The target is signal peptidase I from a Bacteroidales bacterium: MNKQDLLPLNEVGLTLLSEGKTLKLRAEGFSMYPSIKPGSLVYIEPADIPALKKGDIVVWRLDPGFVMHRIVRKFEKNNQVFVVTRGDCNLYEDEALPENLIVGKVTGIEYPEGTPVALRRYMKPEPDYFLNRLSATIMRIRRSLKNKIRKAQS

The starting design is a 66-residue minibinder: DYIFLSFEYKRREDGRFRTLKLHIEILRNGRIRSEELEFPYDSEDDPEYIRRLILAAVNEIYDAAA

Modelled complex:
């Protein structure tokens, strides 16, 4: 899927969040694994900037697209607040961004079948990035093997 | 209350023409409304036009759920 093909949907989401509406989206990546597993349903509310804190999973605009990562820390420079985010299984932190560019905050997660994910499983200030990355790699290998077996049996 | 958006991107067999299938599900005032919309989508189409078309559809369903 081309990034430009996703632009209209991303911009629709931004507009709806700016209007104070809650979005529900299906997650399609591994960067927040295992807190957000691929295929999970994610609820995103407009960000309450003053209330944002370390450990919150936030959405911010990356042109093109959106990023959904966890706040690692906040700092002030020249009377402007910046945040640093990182995917739970990513090797590196994202570049610091002004806090006011955050558009949304994850407030709920459901497994693909609709069962709520317990808050303690995704609201954590200190993820184990190495174990998360290892777990995500193992999970992707297992999915690849399942797909090859299914194709061979058809 | 939420607005659920999901889309599926379909390529025709010849690879030239695409279809965007949009599933919209809106929970508002304790009621769920769902619609599926299908648009022909050309790679030459203005992304802003498609964005406005999707927003119009979402808003129509959202307002109907009031």
């Amino acid at each position: 899927m081309n990034k430009q093909d996703l632009l209209p949907l991303n911009e629709v989401g931004l507009t709806l969040l700016s209007e104070g509406k809650t979005l529900k989206l299906r997650a399609e990546g591994f960067s927040m694994y295992p807190s957000i597993k691929p295929g999970s349903l994610v609820y995103i509310e407009p960000a309450d900037i003053p209330a944002l804190k370390k450990g919150d999973i936030v959405v911010w605009r990356l042109d093109p697209g959106f990023v959904m990562h966890r706040i690692v820390r906040k700092f002030e420079k020249n009377n402007q607040v910046f945040v640093v985010t990182r995917g739970d299984c990513n090797l590196y932190e994202d570049e610091a961004l002004p806090e006011n560019l955050i558009v949304g905050k994850v407030t709920g997660i459901e497994y693909p079948e609709g069962t709520p994910v317990a808050l303690r499983r995704y609201m954590k200030p200190e993820p184990d990035y190495f174990l998360n990355r290892l777990s995500a790699t193992i999970m992707r290998i297992r999915r690849s093997l399942k797909n090859k077996i299914r194709k061979a049996q058809s | 209350d939420y607005i659920f958006l999901s889309f599926e991107y379909k390529r025709r067999e010849d690879g030239r023409f695409r279809t965007l299938k949009l599933h919209i599900e809106i929970l508002r005032n304790g009621r769920i409304r769902s619609e599926e919309l299908e648009f022909p989508y050309d790679s030459e189409d203005d992304p802003e036009y498609i964005r406005r078309l999707i927003l119009a559809a979402v808003n129509e369903i959202y307002d109907a759920a009031a």

The site combines an exposed strand edge with a largely hydrophobic helical face. The binder's first strand pairs with the backbone of target Thr22 and Lys24, while its helix lies against target Pro8, Val12, Thr15 and Leu16. All complexes here are modelled, and all outcomes are predicted from them rather than measured. Residues belong to the binder unless assigned to the target.

## Step 1: Positions 5, 9 and 62

With Leu5Val, Tyr9Leu and Tyr62Val, predicted affinity is far lower than that of the starting design, which remains the running best. The original side chains touch target Leu9, Met1 and Asp5, and Lys21, respectively. The variant has no reliable placement, perhaps because all three become shorter at once.

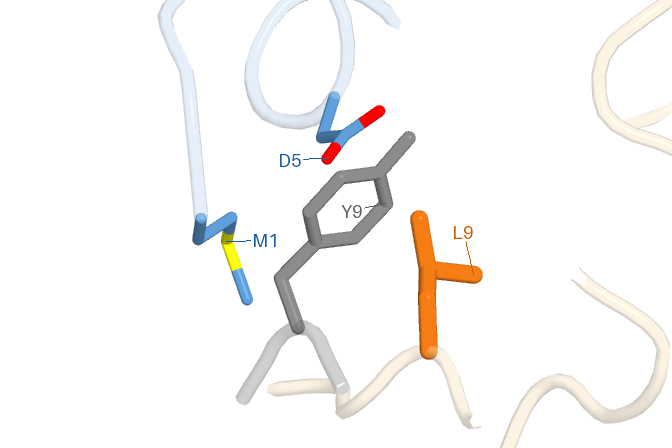
Tyr9Leu is shown near target Met1 and Asp5, with the old side chain gray, the new one orange and target residues blue. Here and below, any dashes link polar atoms that lie close in one sampled model; only those that persist from model to model count as bonds in the text.

## Step 2: Positions 3, 18 and 55

Ile3Lys, Arg18Ser and Leu55Phe are predicted to reduce affinity greatly. Ile3 and Leu55 both cover target Leu16, and Arg18 forms a salt bridge with target Asp5. No convincing complex emerges afterward; placing a charge against a hydrophobic patch is one plausible cause.

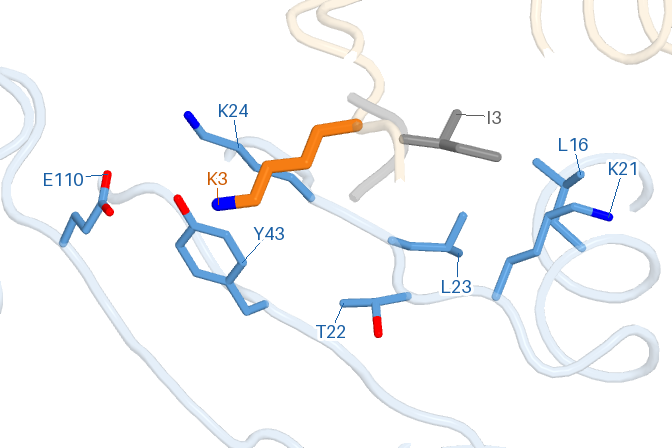
Ile3Lys, overlaid on the earlier pose, is shown near target Leu16, Lys21, Thr22 and Lys24.

## Step 3: Positions 1 and 2

Asp1Asn with Tyr2Ile is likely a major setback. Asp1 only grazes target Thr22, whereas Tyr2 rests on target Thr22, Lys24 and Tyr43. Losing that broad ring seems the likelier reason the variant cannot be placed with confidence.

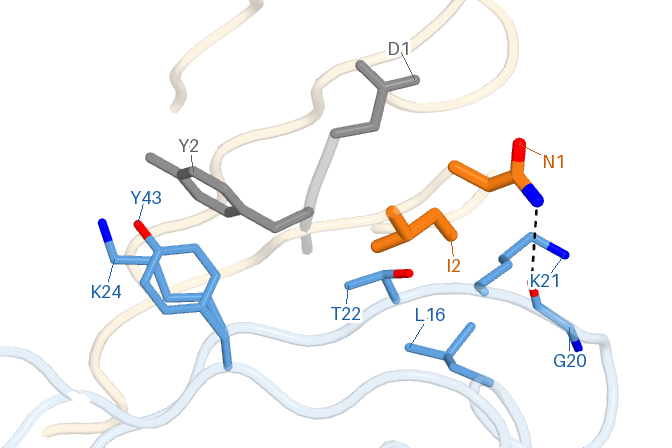
Tyr2Ile and Asp1Asn are shown near target Thr22, Lys24 and Tyr43.

## Step 4: Positions 19 and 51

The Thr19Leu and Arg51Ala variant has higher predicted affinity and becomes the running best. Arg51 contacts target Pro8, Glu11, Val12 and Thr15; alanine keeps only the proline, while Leu19 brushes target Leu9. Tyr9 moves onto target Leu6, and target Asp5 exchanges its Arg18 salt bridge for contacts with Arg16 and the Phe17 backbone. A small residue at 51 may let the helix settle better, although neither swap is tested alone.

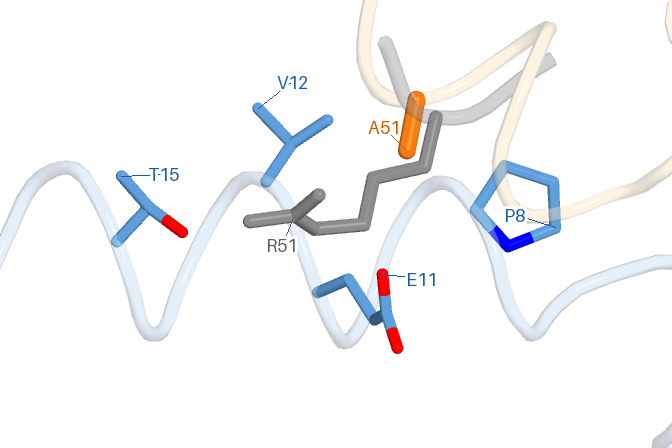
Arg51Ala is shown near target Pro8, Glu11, Val12 and Thr15.

## Step 5: Positions 5, 16 and 47

Leu5Gln, Arg16Lys and Pro47Gln are predicted to weaken binding sharply. Position 5 loses its backbone hydrogen bond to target Lys24, Lys16 fails to keep the salt bridge to target Asp5, and Gln47 only skims target Pro8. Polar glutamine probably suits this hydrophobic surface poorly.

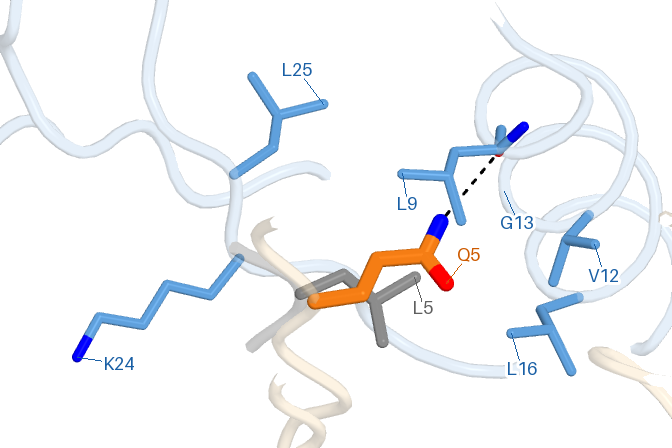
Leu5Gln is shown near target Leu9, Val12, Gly13 and Lys24.

## Step 6: Positions 5, 17 and 48

Combining Leu5Lys, Phe17Met and Glu48Asn is likely a large loss. Beforehand, Leu5 pairs with target Lys24, Phe17 contacts target Met1 and Asp5, and Glu48 has no stable partner. The variant finds no dependable pose, possibly because strand pairing would bury the lysine's charge.

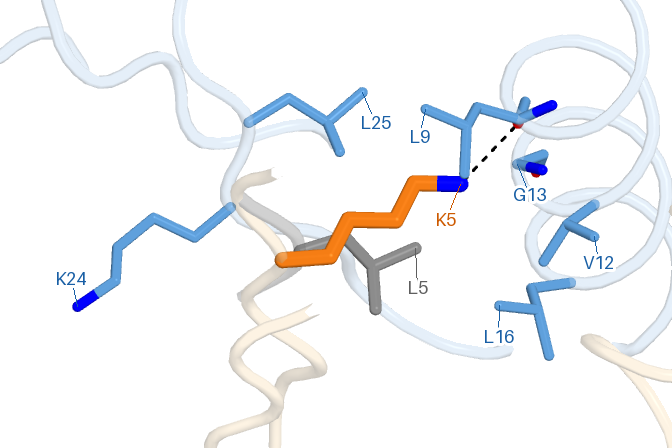
Leu5Lys is shown near target Leu9, Val12, Leu16 and Lys24.

## Step 7: Positions 4 and 51

With Phe4Ile and Ala51Glu, computed affinity falls far below that of the running best. Phe4 lies on target Lys24, Leu25 and Leu41, and Ala51 on target Pro8. Either removing the ring or adding a carboxylate there could explain why the variant's placement is uncertain.

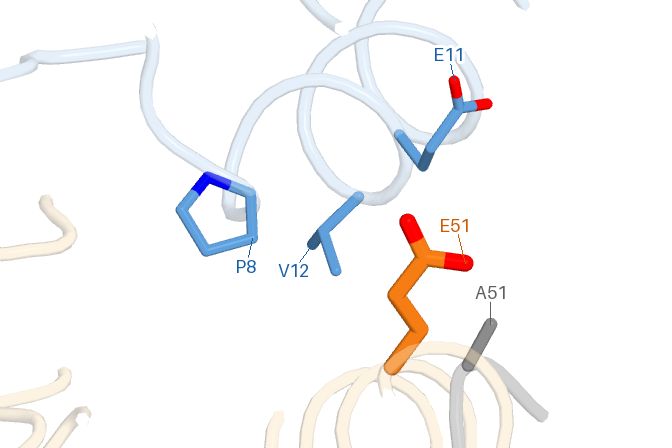
Ala51Glu is shown near target Pro8, Glu11 and Val12.

## Step 8: Positions 3 and 55

Ile3Ser and Leu55Ile are expected to reduce affinity greatly. Ser3 preserves the backbone pairing and Ile55 still meets target Val12 and Thr15, but both let go of target Leu16. A new hydrogen bond from Asn59 to target Lys21 apparently cannot replace that hydrophobic cover.

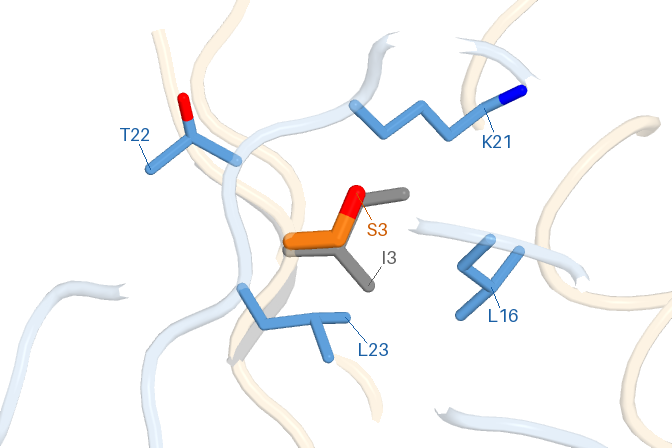
Ile3Ser is shown near target Leu16, Lys21, Thr22 and Leu23.

## Step 9: Positions 4, 16 and 47

Together, Phe4Leu, Arg16Asn and Pro47Ser are likely a wash, and are not kept. Leu4 retains only target Lys24, Asn16 trades target Asp5 for a hydrogen bond to target Asn2, and Ser47 still touches target Pro8. Leu19 gains packing against target Leu9, so gains and losses may cancel.

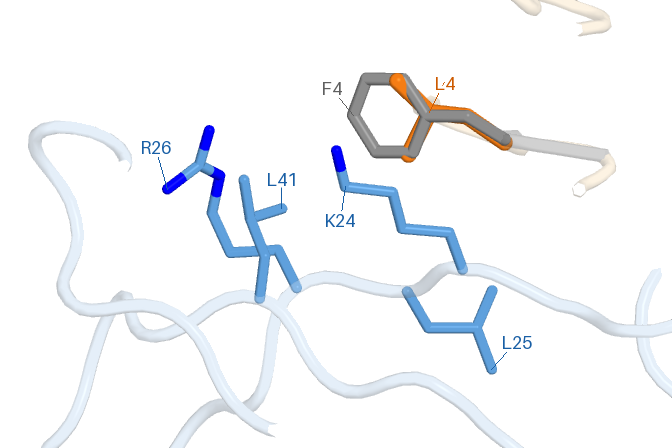
Phe4Leu is shown near target Lys24, Leu25, Arg26 and Leu41.

## Step 10: Positions 9, 54 and 55

The Tyr9Lys, Ile54Leu and Leu55Phe variant has much lower modelled affinity. Lys9 gives up target Leu6 and Leu9, and position 54 moves from target Val12 to Pro8. Phe55 keeps leucine's partners and adds target Glu19, which seemingly does not offset the lost packing.

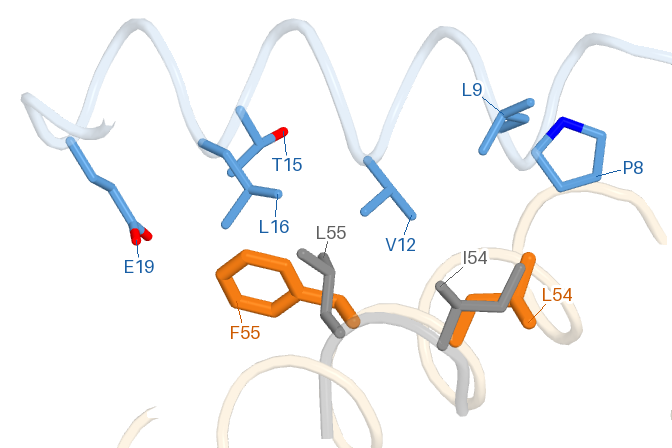
Leu55Phe and Ile54Leu are shown near target Pro8, Val12, Leu16 and Glu19.

## Step 11: Positions 1, 11 and 47

Asp1Gly, Arg11Lys and Pro47Met are predicted to enhance affinity, and all are carried forward. Positions 1 and 11 make little or no contact before or after. Where proline touches only target Pro8, the longer, flexible methionine also reaches target Leu6 and Leu9, making it a plausible, though unisolated, contributor. Leu5 and Phe17 gain packing too, while Ile50 and Ala51 leave target Pro8.

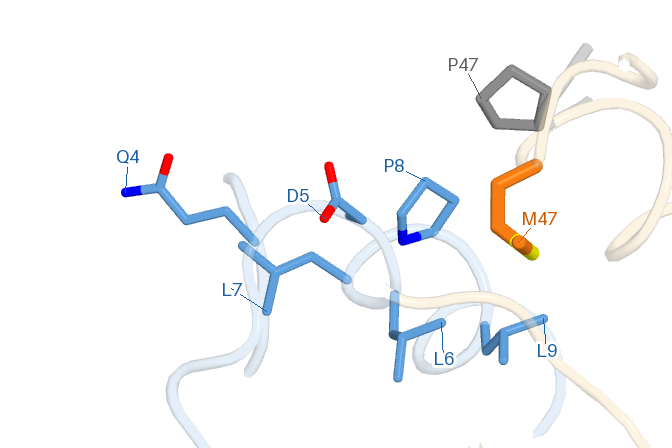
Pro47Met is shown near target Leu6, Pro8 and Leu9.

## Step 12: Positions 3 and 7

Ile3Val with Phe7Tyr is likely a setback. The shorter valine keeps target Leu16 but loses target Lys21. Tyr7 adds target Leu6 and a hydrogen bond to target Glu28, yet Leu5, Leu19 and Met47 each shed a hydrophobic contact, which may outweigh the gains.

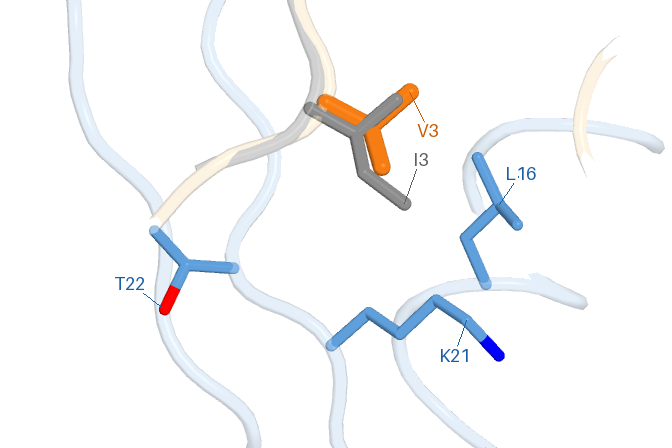
Ile3Val is shown near target Leu16, Lys21 and Thr22.

## Step 13: Positions 16, 48, 51 and 55

With Arg16His, Glu48Asp, Ala51Leu and Leu55His, expected affinity is far lower. His16 and Asp48 withdraw from target Asp5 and Pro8, respectively, although Leu51 touches more of the helix than alanine does. His55 hydrogen-bonds to target Glu19 but abandons target Leu16, again suggesting that a polar contact is a poor substitute for covering that leucine.

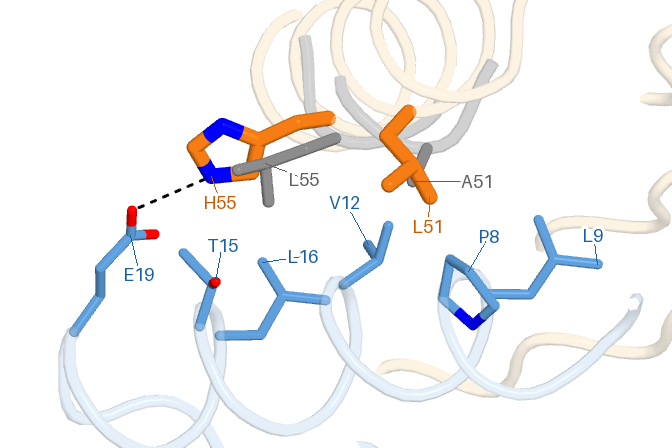
Ala51Leu and Leu55His are shown near target Pro8, Val12, Leu16 and Glu19.

## Step 14: Positions 15, 16, 54 and 55

Gly15Glu, Arg16Lys, Ile54Thr and Leu55Ala are predicted to cut affinity severely. Positions 15 and 16 lose touch with target Asp5. Ile54 and Leu55 together cover target Val12, Thr15 and Leu16, whereas their smaller replacements hardly reach the helix, probably leaving the interface underfilled.

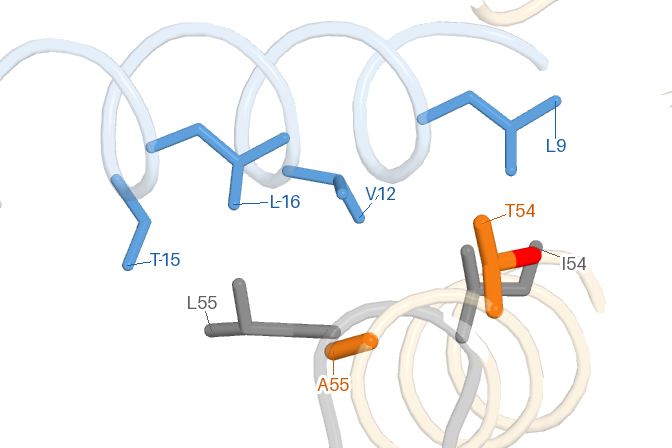
Leu55Ala and Ile54Thr are shown near target Leu9, Val12, Thr15 and Leu16.

## Step 15: Positions 51 and 62

Ala51Lys with Tyr62Trp is likely a change for the worse. Trp62 rests on target Lys21, as tyrosine does. Position 51 moves from target Leu9 to Pro8 and Glu11, and Met47 loses target Leu6 and Leu9, suggesting that the long lysine disturbs neighbouring packing.

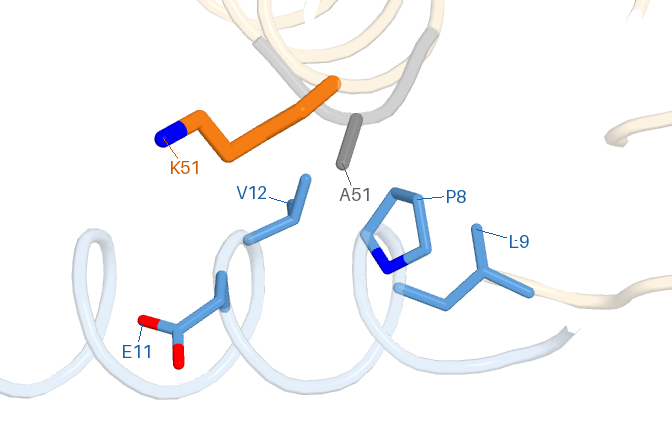
Ala51Lys is shown near target Pro8, Leu9 and Glu11.

## Step 16: Positions 3 and 19

The Ile3Phe and Leu19Phe variant's predicted affinity is far below that of the running best. Phe3 keeps isoleucine's partners, but Phe19 loses target Leu9. The binder shifts, and Tyr9, Arg16 and Phe17 each give up a contact, perhaps because the rings are too bulky for the earlier fit.

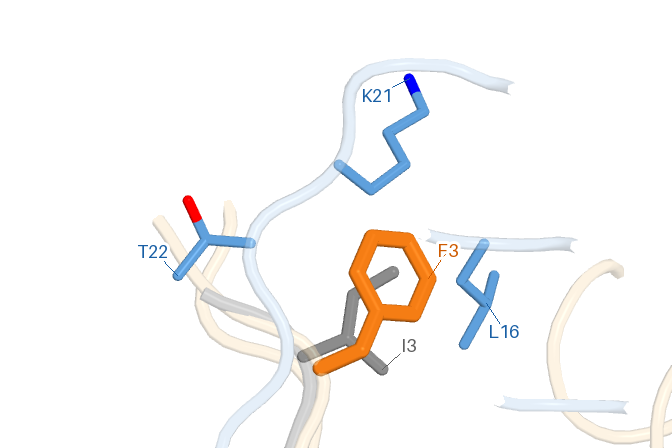
Ile3Phe is shown near target Leu16, Lys21 and Thr22.

## Step 17: Positions 6, 21, 22 and 62

Ser6Asp, Lys21Asn, Leu22Ala and Tyr62Trp are predicted to strengthen binding, and are kept. Ser6 has no stable partner, whereas Asp6 forms a salt bridge with target Arg26. Positions 21 and 22 remain off the interface. Trp62 stays against target Lys21, which loses its hydrogen bond to Asn59, and Leu55 regains target Val12. The charge pair is an attractive explanation, but the swaps cannot be credited separately.

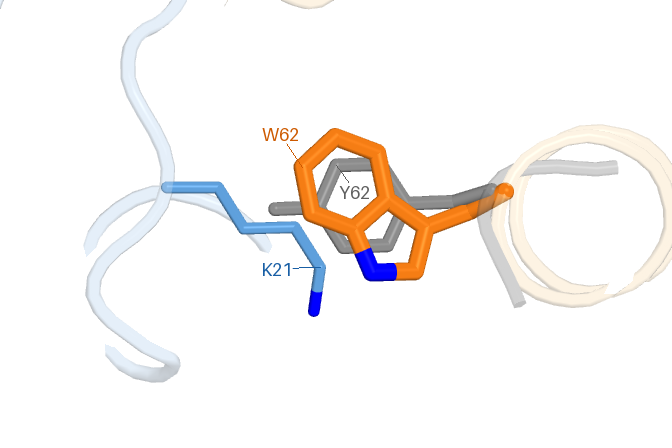
Tyr62Trp is shown near target Lys21.

## The resulting design

The best design overall comes from step 17: GYIFLDFEYKKREDGRFRLLNAHIEILRNGRIRSEELEFPYDSEDDMEYIARLILAAVNEIWDAAA

It carries Asp1Gly, Ser6Asp, Arg11Lys, Thr19Leu, Lys21Asn, Leu22Ala, Pro47Met, Arg51Ala and Tyr62Trp. Its interface is modelled with confidence, and its predicted binding is far better than that of the starting design.

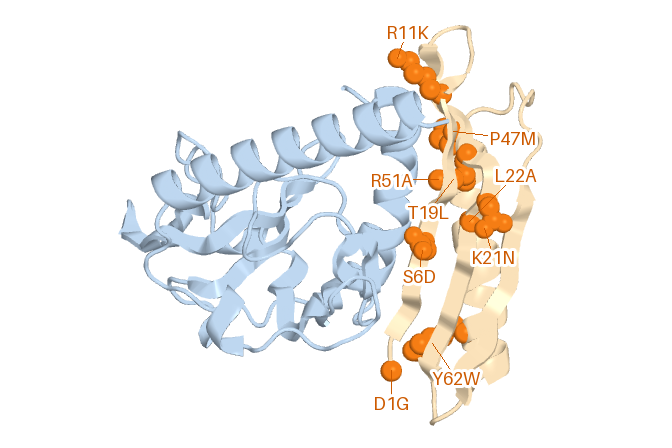
The final complex is shown with the target pale blue, the binder pale orange and side chains that differ from the start as orange spheres.

Because swaps always come in groups, individual preferences are inferences. The predictions favor a strand paired with target Thr22 and Lys24, carrying an aromatic residue at 2 and medium-sized aliphatic residues, Ile3 and Leu5. On the binder's helix, they favor Ile54 and Leu55 over target Val12 and Leu16, a small alanine at 51, and a flexible hydrophobe at 47 reaching target Leu6, Pro8 and Leu9. Around this core, the favored design places Tyr9 and Phe17 on target Leu6, Leu19 on target Leu9, an acid at 6 opposite target Arg26, and an aromatic ring at 62 on target Lys21.

The predictions disfavor variants with polar residues at 3 or 5, larger or charged residues at 51, or side chains of a different size or shape at 3, 54 and 55. Above all, they favor keeping the target's hydrophobic helical face closely covered over trading that cover for peripheral hydrogen bonds.